The target is a sensor domain-containing protein from an unclassified Mycobacterium: MSDKVQDRDGNLFITVEPKQCSGMALEVDPPLIFDLDPAATDGGHWVTEDGRNVVIDEAAGVYPADFDAEHALAETKRTIDSCRSVPFTVTDMRGREYHFRLLPQVDSGSPDIVLYSFAAPDWACDNAFTAAHNAAVRISTCATVNGYDVLSLARDALKRIETLANTTA

The starting design is a 73-residue minibinder: NIDLDDDPEEILERAFEKPSIAELPGVRPVYRWSLVRDRRGRYRRRFRRYNPDGTIESETEETWDADGERARR

Structure prediction before any mutation:
Amino acid sequence: MSDKVQDRDGNLFITVEPKQCSGMALEVDPPLIFDLDPAATDGGHWVTEDGRNVVIDEAAGVYPADFDAEHALAETKRTIDSCRSVPFTVTDMRGREYHFRLLPQVDSGSPDIVLYSFAAPDWACDNAFTAAHNAAVRISTCATVNGYDVLSLARDALKRIETLANTTA
Amino acid sequence: NIDLDDDPEEILERAFEKPSIAELPGVRPVYRWSLVRDRRGRYRRRFRRYNPDGTIESETEETWDADGERARR
């Protein structure tokens, strides 16, 4: 939870300007997951040790039965599109500022996965949002350059959602 | 849909406790967290922090009632 995270733990993005871009970039209590009012949430922070120094964040939610995954995906796309033509400034937990711009849209090949990437001169993130049934997952992978295969992570997350939803009897 | 009539913590464990990220070679955890709301509206929050060597540095769990203060520190 956000009040337990310290700056040494991952240095998450805690402010975003303009505020219309918060939905896609904010990493502390990410709005893409928490604004949908989940009944249960889980997440984590990982780092790679293979010389790429990629920082990976995941947040997942499970929602009441009236959750509309297609609507969540559409709203995510709308949020991303509202920020495509503007630079946005992000501050991390250590007070460092990043001046990001969205990169061109990349098609995931799935209606249930939205990919979005952004870059600044000194930092870059590749992100995914996936939703199906009554669950959603947001994944962020950040490093000095774009290129981490976040789509593979999102596909695995979607598969886990499908498996769980289909095994209830 | 995923059935929320079961224990929400078991649901998270089945679906998300071991995400594909945790199984990647050369990846170490920094922290994990969960927040669950039960049928009575009670909240249970878990937070686990890891040392660089992969051992658990700390683990906390907090619970409070739905009517209780959610902003406790």

All structures and binding effects here are model predictions, so experiments might show something different.

The binder lays its first strand along the target's stretch from Ala39 to Glu49, pairing backbone to backbone. Its N-terminal loop reaches target Val62, Tyr63 and Asn134, while its first helix and the following loop cover a surface that includes target Trp46, Ala60, Val137 and Ile161. Each mutant is made from the running best, initially this design.

When introduced into this binder, Leu4Ala+Phe16Tyr+Arg37Asn is predicted to impair binding. Alanine loses the leucine's packing on target Ala39, Val62 and Tyr63. Tyrosine gives up the phenylalanine's hold on target Ala60, Val137 and Ile161, perhaps because its hydroxyl suits that nonpolar patch poorly. Asn37 keeps the backbone pairing but loses a salt bridge to target Asp37. Any of these losses could contribute.

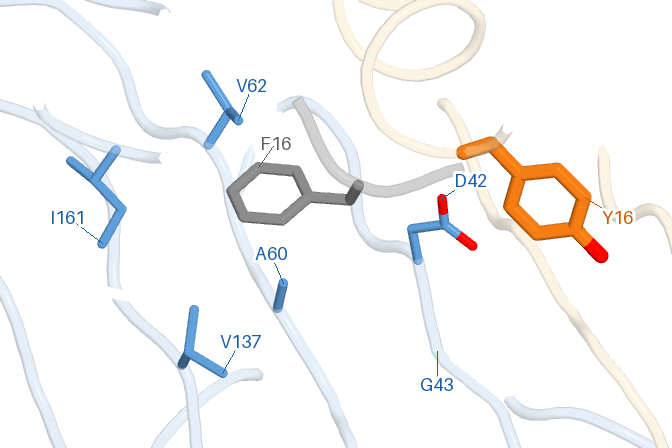
Phe16Tyr near target Asp42, Ala60, Val137 and Ile161, with the old side chain gray, the new one orange and target residues blue. In every panel, a dashed line is a polar contact in that particular model; the text counts only contacts that most of the models share.

In the presence of Asn1Ile+Gly26Arg+Pro29Tyr, predicted binding appears diminished. Ile1 trades a side-chain hydrogen bond to target Ala65 for packing, Arg26 adds contacts with target Glu49, and Tyr29 rests on target Trp46 as proline did. These contacts do not explain the decline, though binder Arg28 and Val30 both stop packing on target Val47.

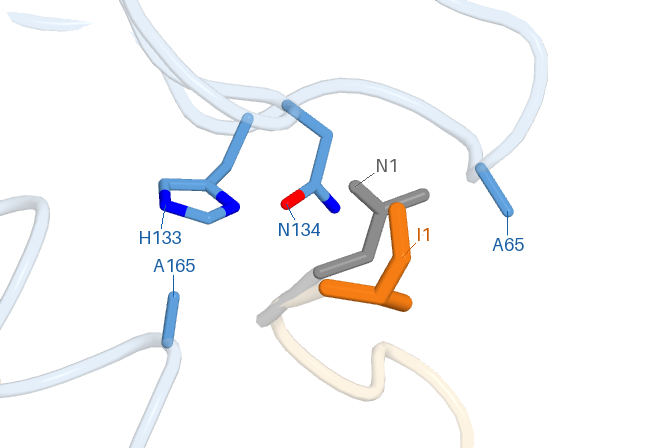
Asn1Ile beside target Ala65, His133 and Asn134.

Taken as a whole, the Arg28Gln+Trp33Arg+Leu35Tyr variant is expected to bind far less tightly than the running best. All three strand positions keep their backbone pairing, and Tyr35 gains contact with target Phe34. However, Gln28 loses the salt bridge to target Glu49, and Arg33 loses all the tryptophan's packing on target Phe34, Thr41, Asp42, Gly43 and Ala59. A flexible, charged chain is probably a poor substitute for that broad ring.

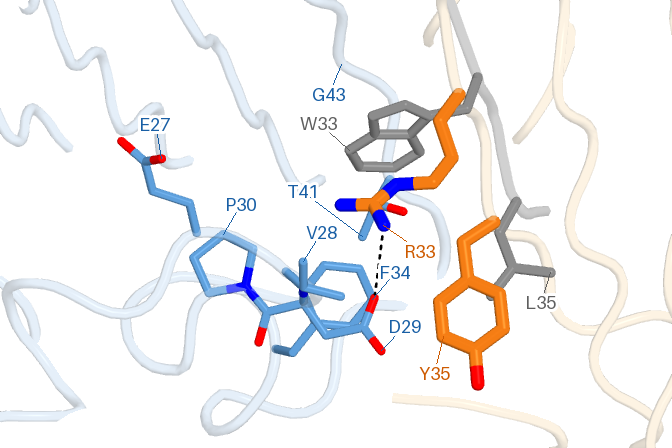
Trp33Arg and Leu35Tyr near target Phe34, Thr41 and Gly43.

If the binder is given Lys18Leu+Pro19Ser+Ala22Asp, it is predicted to bind better. Lys18, at the end of the first helix, offered only a backbone hydrogen bond to target Arg160. Leucine packs on target Ala60, Val137, Ile161 and Leu164, occupying nonpolar surface that binder Phe16 had partly covered. In the next loop, Ser19 hydrogen-bonds to target Glu58 and Asp22 to target Trp46. Nonpolar burial flanked by polar pairing plausibly explains the gain, and this mutant becomes the running best.

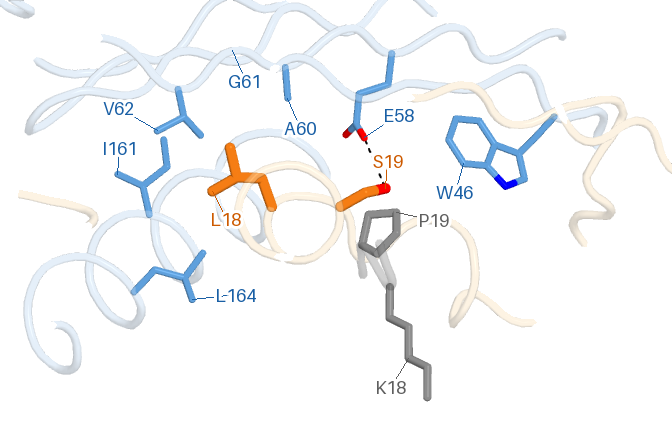
Lys18Leu and Pro19Ser near target Glu58, Ala60, Ile161 and Leu164, with the old binder overlaid on the new pose.

With Ile11Val+Phe16Arg+Glu17Thr, the binder outperforms the running best in the model. The contacts in this helix change little: Val11 still grazes target Ala40, and Thr17 keeps the backbone hydrogen bond to target Arg160 while losing contact with target Leu164. Phe16 had come to pack only on target Asp42, and arginine may suit that acidic neighbor better, although no salt bridge appears. These mutations are carried forward too.

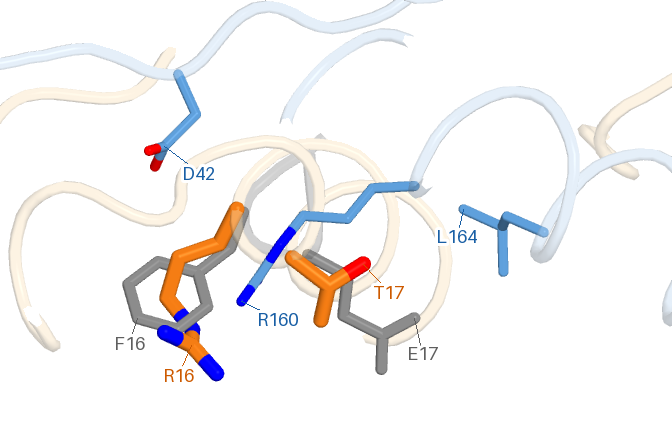
Glu17Thr and Phe16Arg with target Asp42, Arg160 and Leu164.

Introducing Ile2Gln+Val30Gln+Glu62Lys has essentially no effect on predicted binding. Gln2 leaves target Leu164 and Ala165 but pairs its backbone with target Tyr63, which may compensate. Gln30 stays paired with target His45 while losing target Trp46, and position 62 remains peripheral. The running best stands.

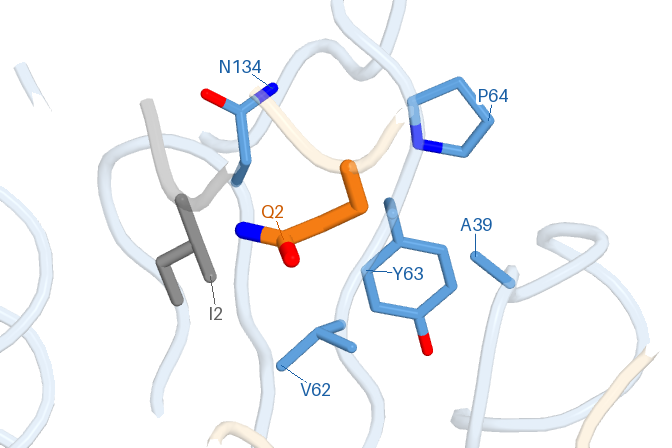
Ile2Gln near target Val62, Tyr63 and Asn134, with the old binder overlaid on the new pose.

In the presence of Asn1Leu+Arg28Asn+Glu62Asp, modelled binding appears unaffected. Leu1 packs on target Ala65, His133 and Asn134, and Asp62 makes no lasting contact. Asn28 replaces the salt bridge to target Glu49 with a hydrogen bond, suggesting that this strand position does not need a charge.

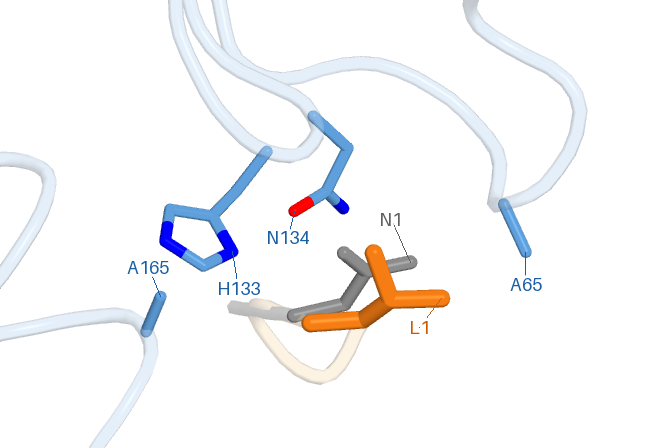
Asn1Leu beside target Ala65, His133 and Asn134.

The Leu4Glu+Leu18Gly+Phe47Tyr variant is expected to bind much less tightly than the running best. Glu4 abandons target Ala39, Val62 and Tyr63, while glycine has no side chain to cover target Ala60, Val137 and Ile161. Tyr47, on the second strand, slips off target Arg8. Stripping two nonpolar patches at once is the likeliest cause.

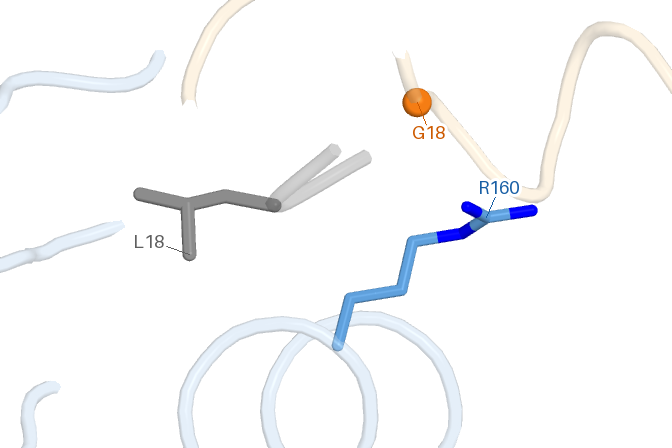
Leu18Gly near target Arg160, with the old binder overlaid on the new pose.

Given Val27Phe+Tyr31Lys+Glu69Met, the binder is predicted to bind no differently. Phe27 spreads from target Trp46 to neighbors including Val47, Ile56 and Tyr148. Lys31 exchanges packing on target Leu12 and His45 for a salt bridge to target Asp7, and position 69 stays off the interface. Gains and losses may cancel, so a wider footprint alone is no guarantee of progress.

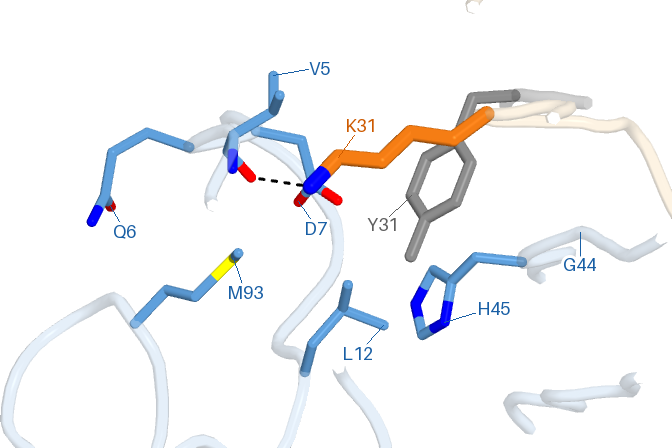
Tyr31Lys near target Asp7, Leu12 and His45.

With Phe47Tyr+Ala71Ser+Arg72Gln, the modelled binder performs like the running best. Tyr47 shifts from target Arg8 to Gln6, Ser71 makes no steady contact, and Gln72 drops a salt bridge to target Asp35, apparently at little cost. Since Phe47Tyr is tolerated here, the earlier large decline more likely came from the lost leucines.

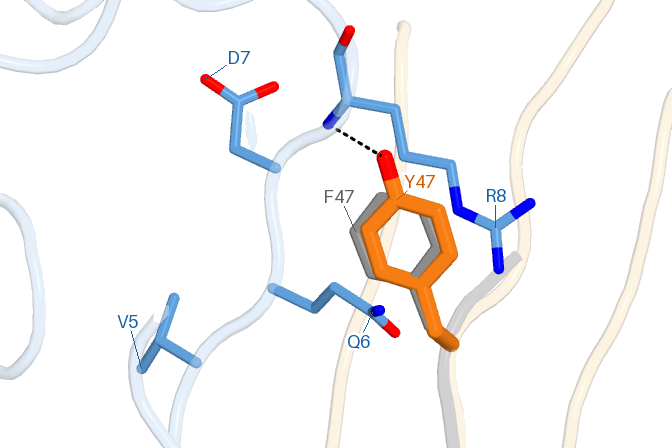
Phe47Tyr beside target Gln6 and Arg8.

When introduced into this binder, Asp3Thr+Arg16His+Arg73Thr leaves predicted binding about the same. Thr3 loses a backbone hydrogen bond to target Thr168, and the terminal Thr73 gives up only a glancing contact. His16 packs on and hydrogen-bonds to target Asp42, consistent with a polar partner suiting that aspartate.

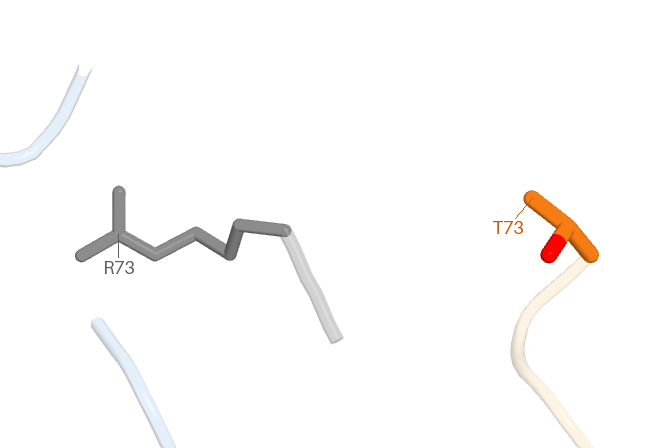
Arg73Thr, with the old binder overlaid on the new pose and no target residue close enough to draw.

In the presence of Asp5Ser+Arg14Ala+Ile21Leu, computed binding appears unchanged. Position 5 has no steady contact either way, and Ala14 loosens the packing on target Leu164. Leu21 keeps the isoleucine's contacts with target Trp46, Ile56 and Leu153 and also reaches Glu58, a conservative exchange on a largely nonpolar surface.

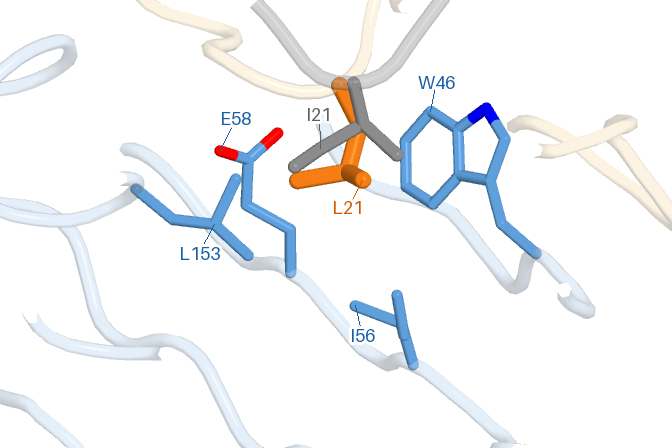
Ile21Leu among target Trp46, Ile56, Glu58 and Leu153.

The Ile21Leu+Glu23Gly+Arg40Asp variant may well bind as tightly as the running best, according to the model. Leu21 sits as in the previous mutant, and the charge reversal at binder position 40 lies outside the interface. Gly23 loses a salt bridge to target Arg160 and binder Asp22 leaves target Trp46, but new hydrogen bonds from binder Ser20 to target Glu58 and Leu153 may compensate.

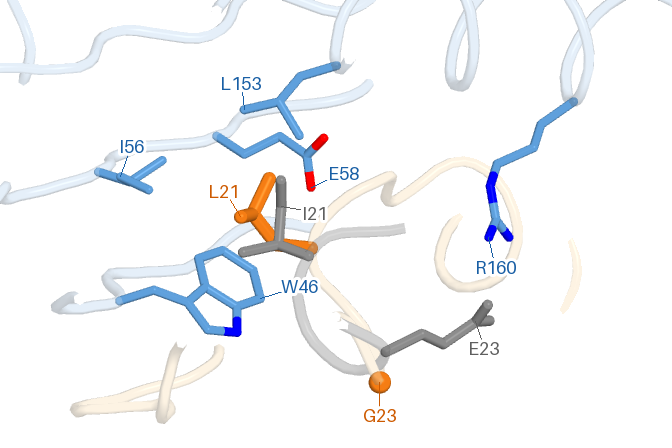
Ile21Leu and Glu23Gly with target Trp46, Ile56, Leu153 and Arg160.

If the binder is given Ala15Pro+Val30Thr+Arg72Met, it is predicted to bind worse. Thr30 gains hydrogen bonds to target His45 but loses target Trp46, and Met72 loses the bridge to target Asp35. Similar losses were tolerated before, which casts suspicion on Pro15. Although it gains a backbone hydrogen bond to target Arg160, proline may distort the helix, whose Arg14 and Arg16 both lose their packing on the target.

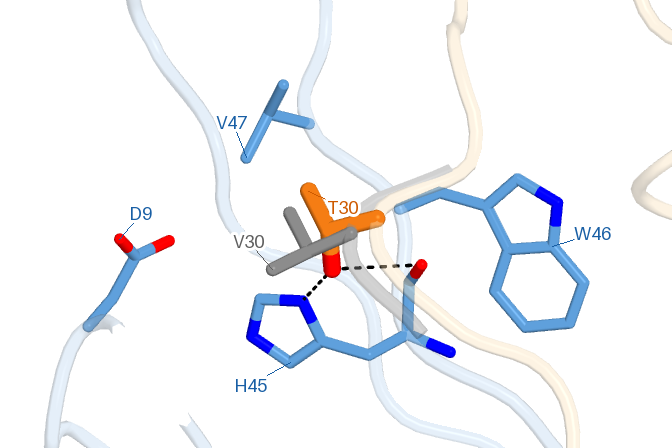
Val30Thr beside target His45, Trp46 and Val47.

With Leu18Lys+Ser19Pro+Ser20Thr, the binder underperforms the running best in the model. Lys18 only brushes target Arg160, vacating the nonpolar patch that leucine covered. Pro19 loses the hydrogen bonds to target Glu58 and Arg160, and Thr20's new packing on target Asp156 apparently cannot make up the difference.

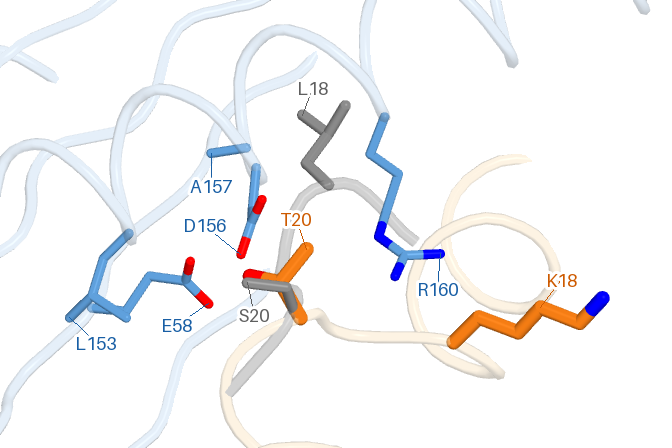
Leu18Lys and Ser20Thr near target Asp156 and Arg160, with the old binder overlaid on the new pose.

Introducing Asn1Gln+Ser19Pro+Ile21Ala has no clear effect on predicted binding. Gln1 adds a hydrogen bond to target Asn134. Ala21 loses target Ile56 and Leu153 but makes backbone hydrogen bonds to target Trp46 and Glu58, while Pro19 now packs on target Glu58 and Ala60. Proline is tolerated here with Leu18 present, pointing to Leu18Lys as the likelier cause of the previous decline.

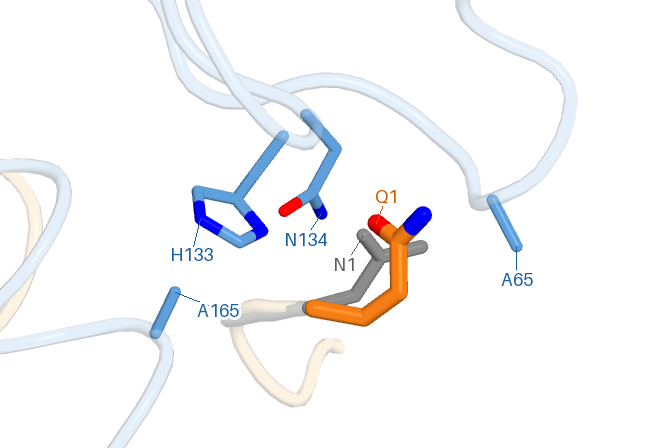
Asn1Gln beside target Ala65, His133 and Asn134.

The best design overall carries Ile11Val+Phe16Arg+Glu17Thr+Lys18Leu+Pro19Ser+Ala22Asp. It is predicted to bind better than the start, with a confidently modelled interface: NIDLDDDPEEVLERARTLSSIDELPGVRPVYRWSLVRDRRGRYRRRFRRYNPDGTIESETEETWDADGERARR

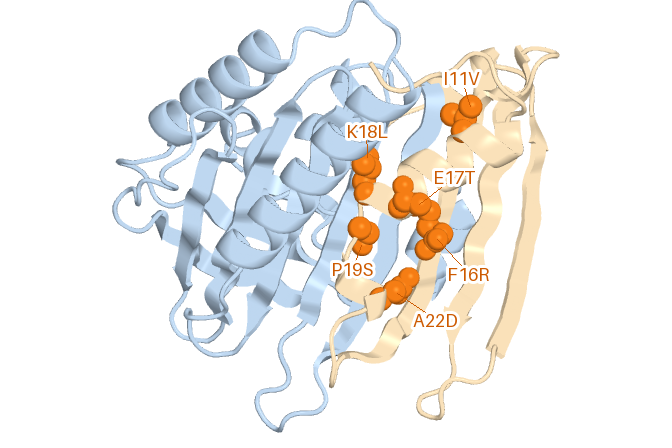
The final complex, with the target pale blue, the binder pale orange and the side chains that differ from the start as orange spheres.

For this target, the predictions favor a binder strand paired along target residues 39 to 49, supported by nonpolar side chains. Leucine at binder position 18 has the strongest case, covering target Ala60, Val137 and Ile161. Leu4 against target Ala39, Val62 and Tyr63, and the broad ring of Trp33 near target Phe34 and Ala59, also appear worth keeping. Because mutations came in groups, each assignment is an inference.

With Leu18 in place, binder position 16 does well with arginine or histidine facing target Asp42, and position 28 accepts arginine or asparagine facing target Glu49. Position 21 takes isoleucine or leucine, and even alanine when the backbone finds new bonds. Salt bridges from binder positions 23 and 72 seem dispensable. The predictions argue against small or charged residues at positions 4 and 18, arginine at 33 and, more tentatively, proline at 15.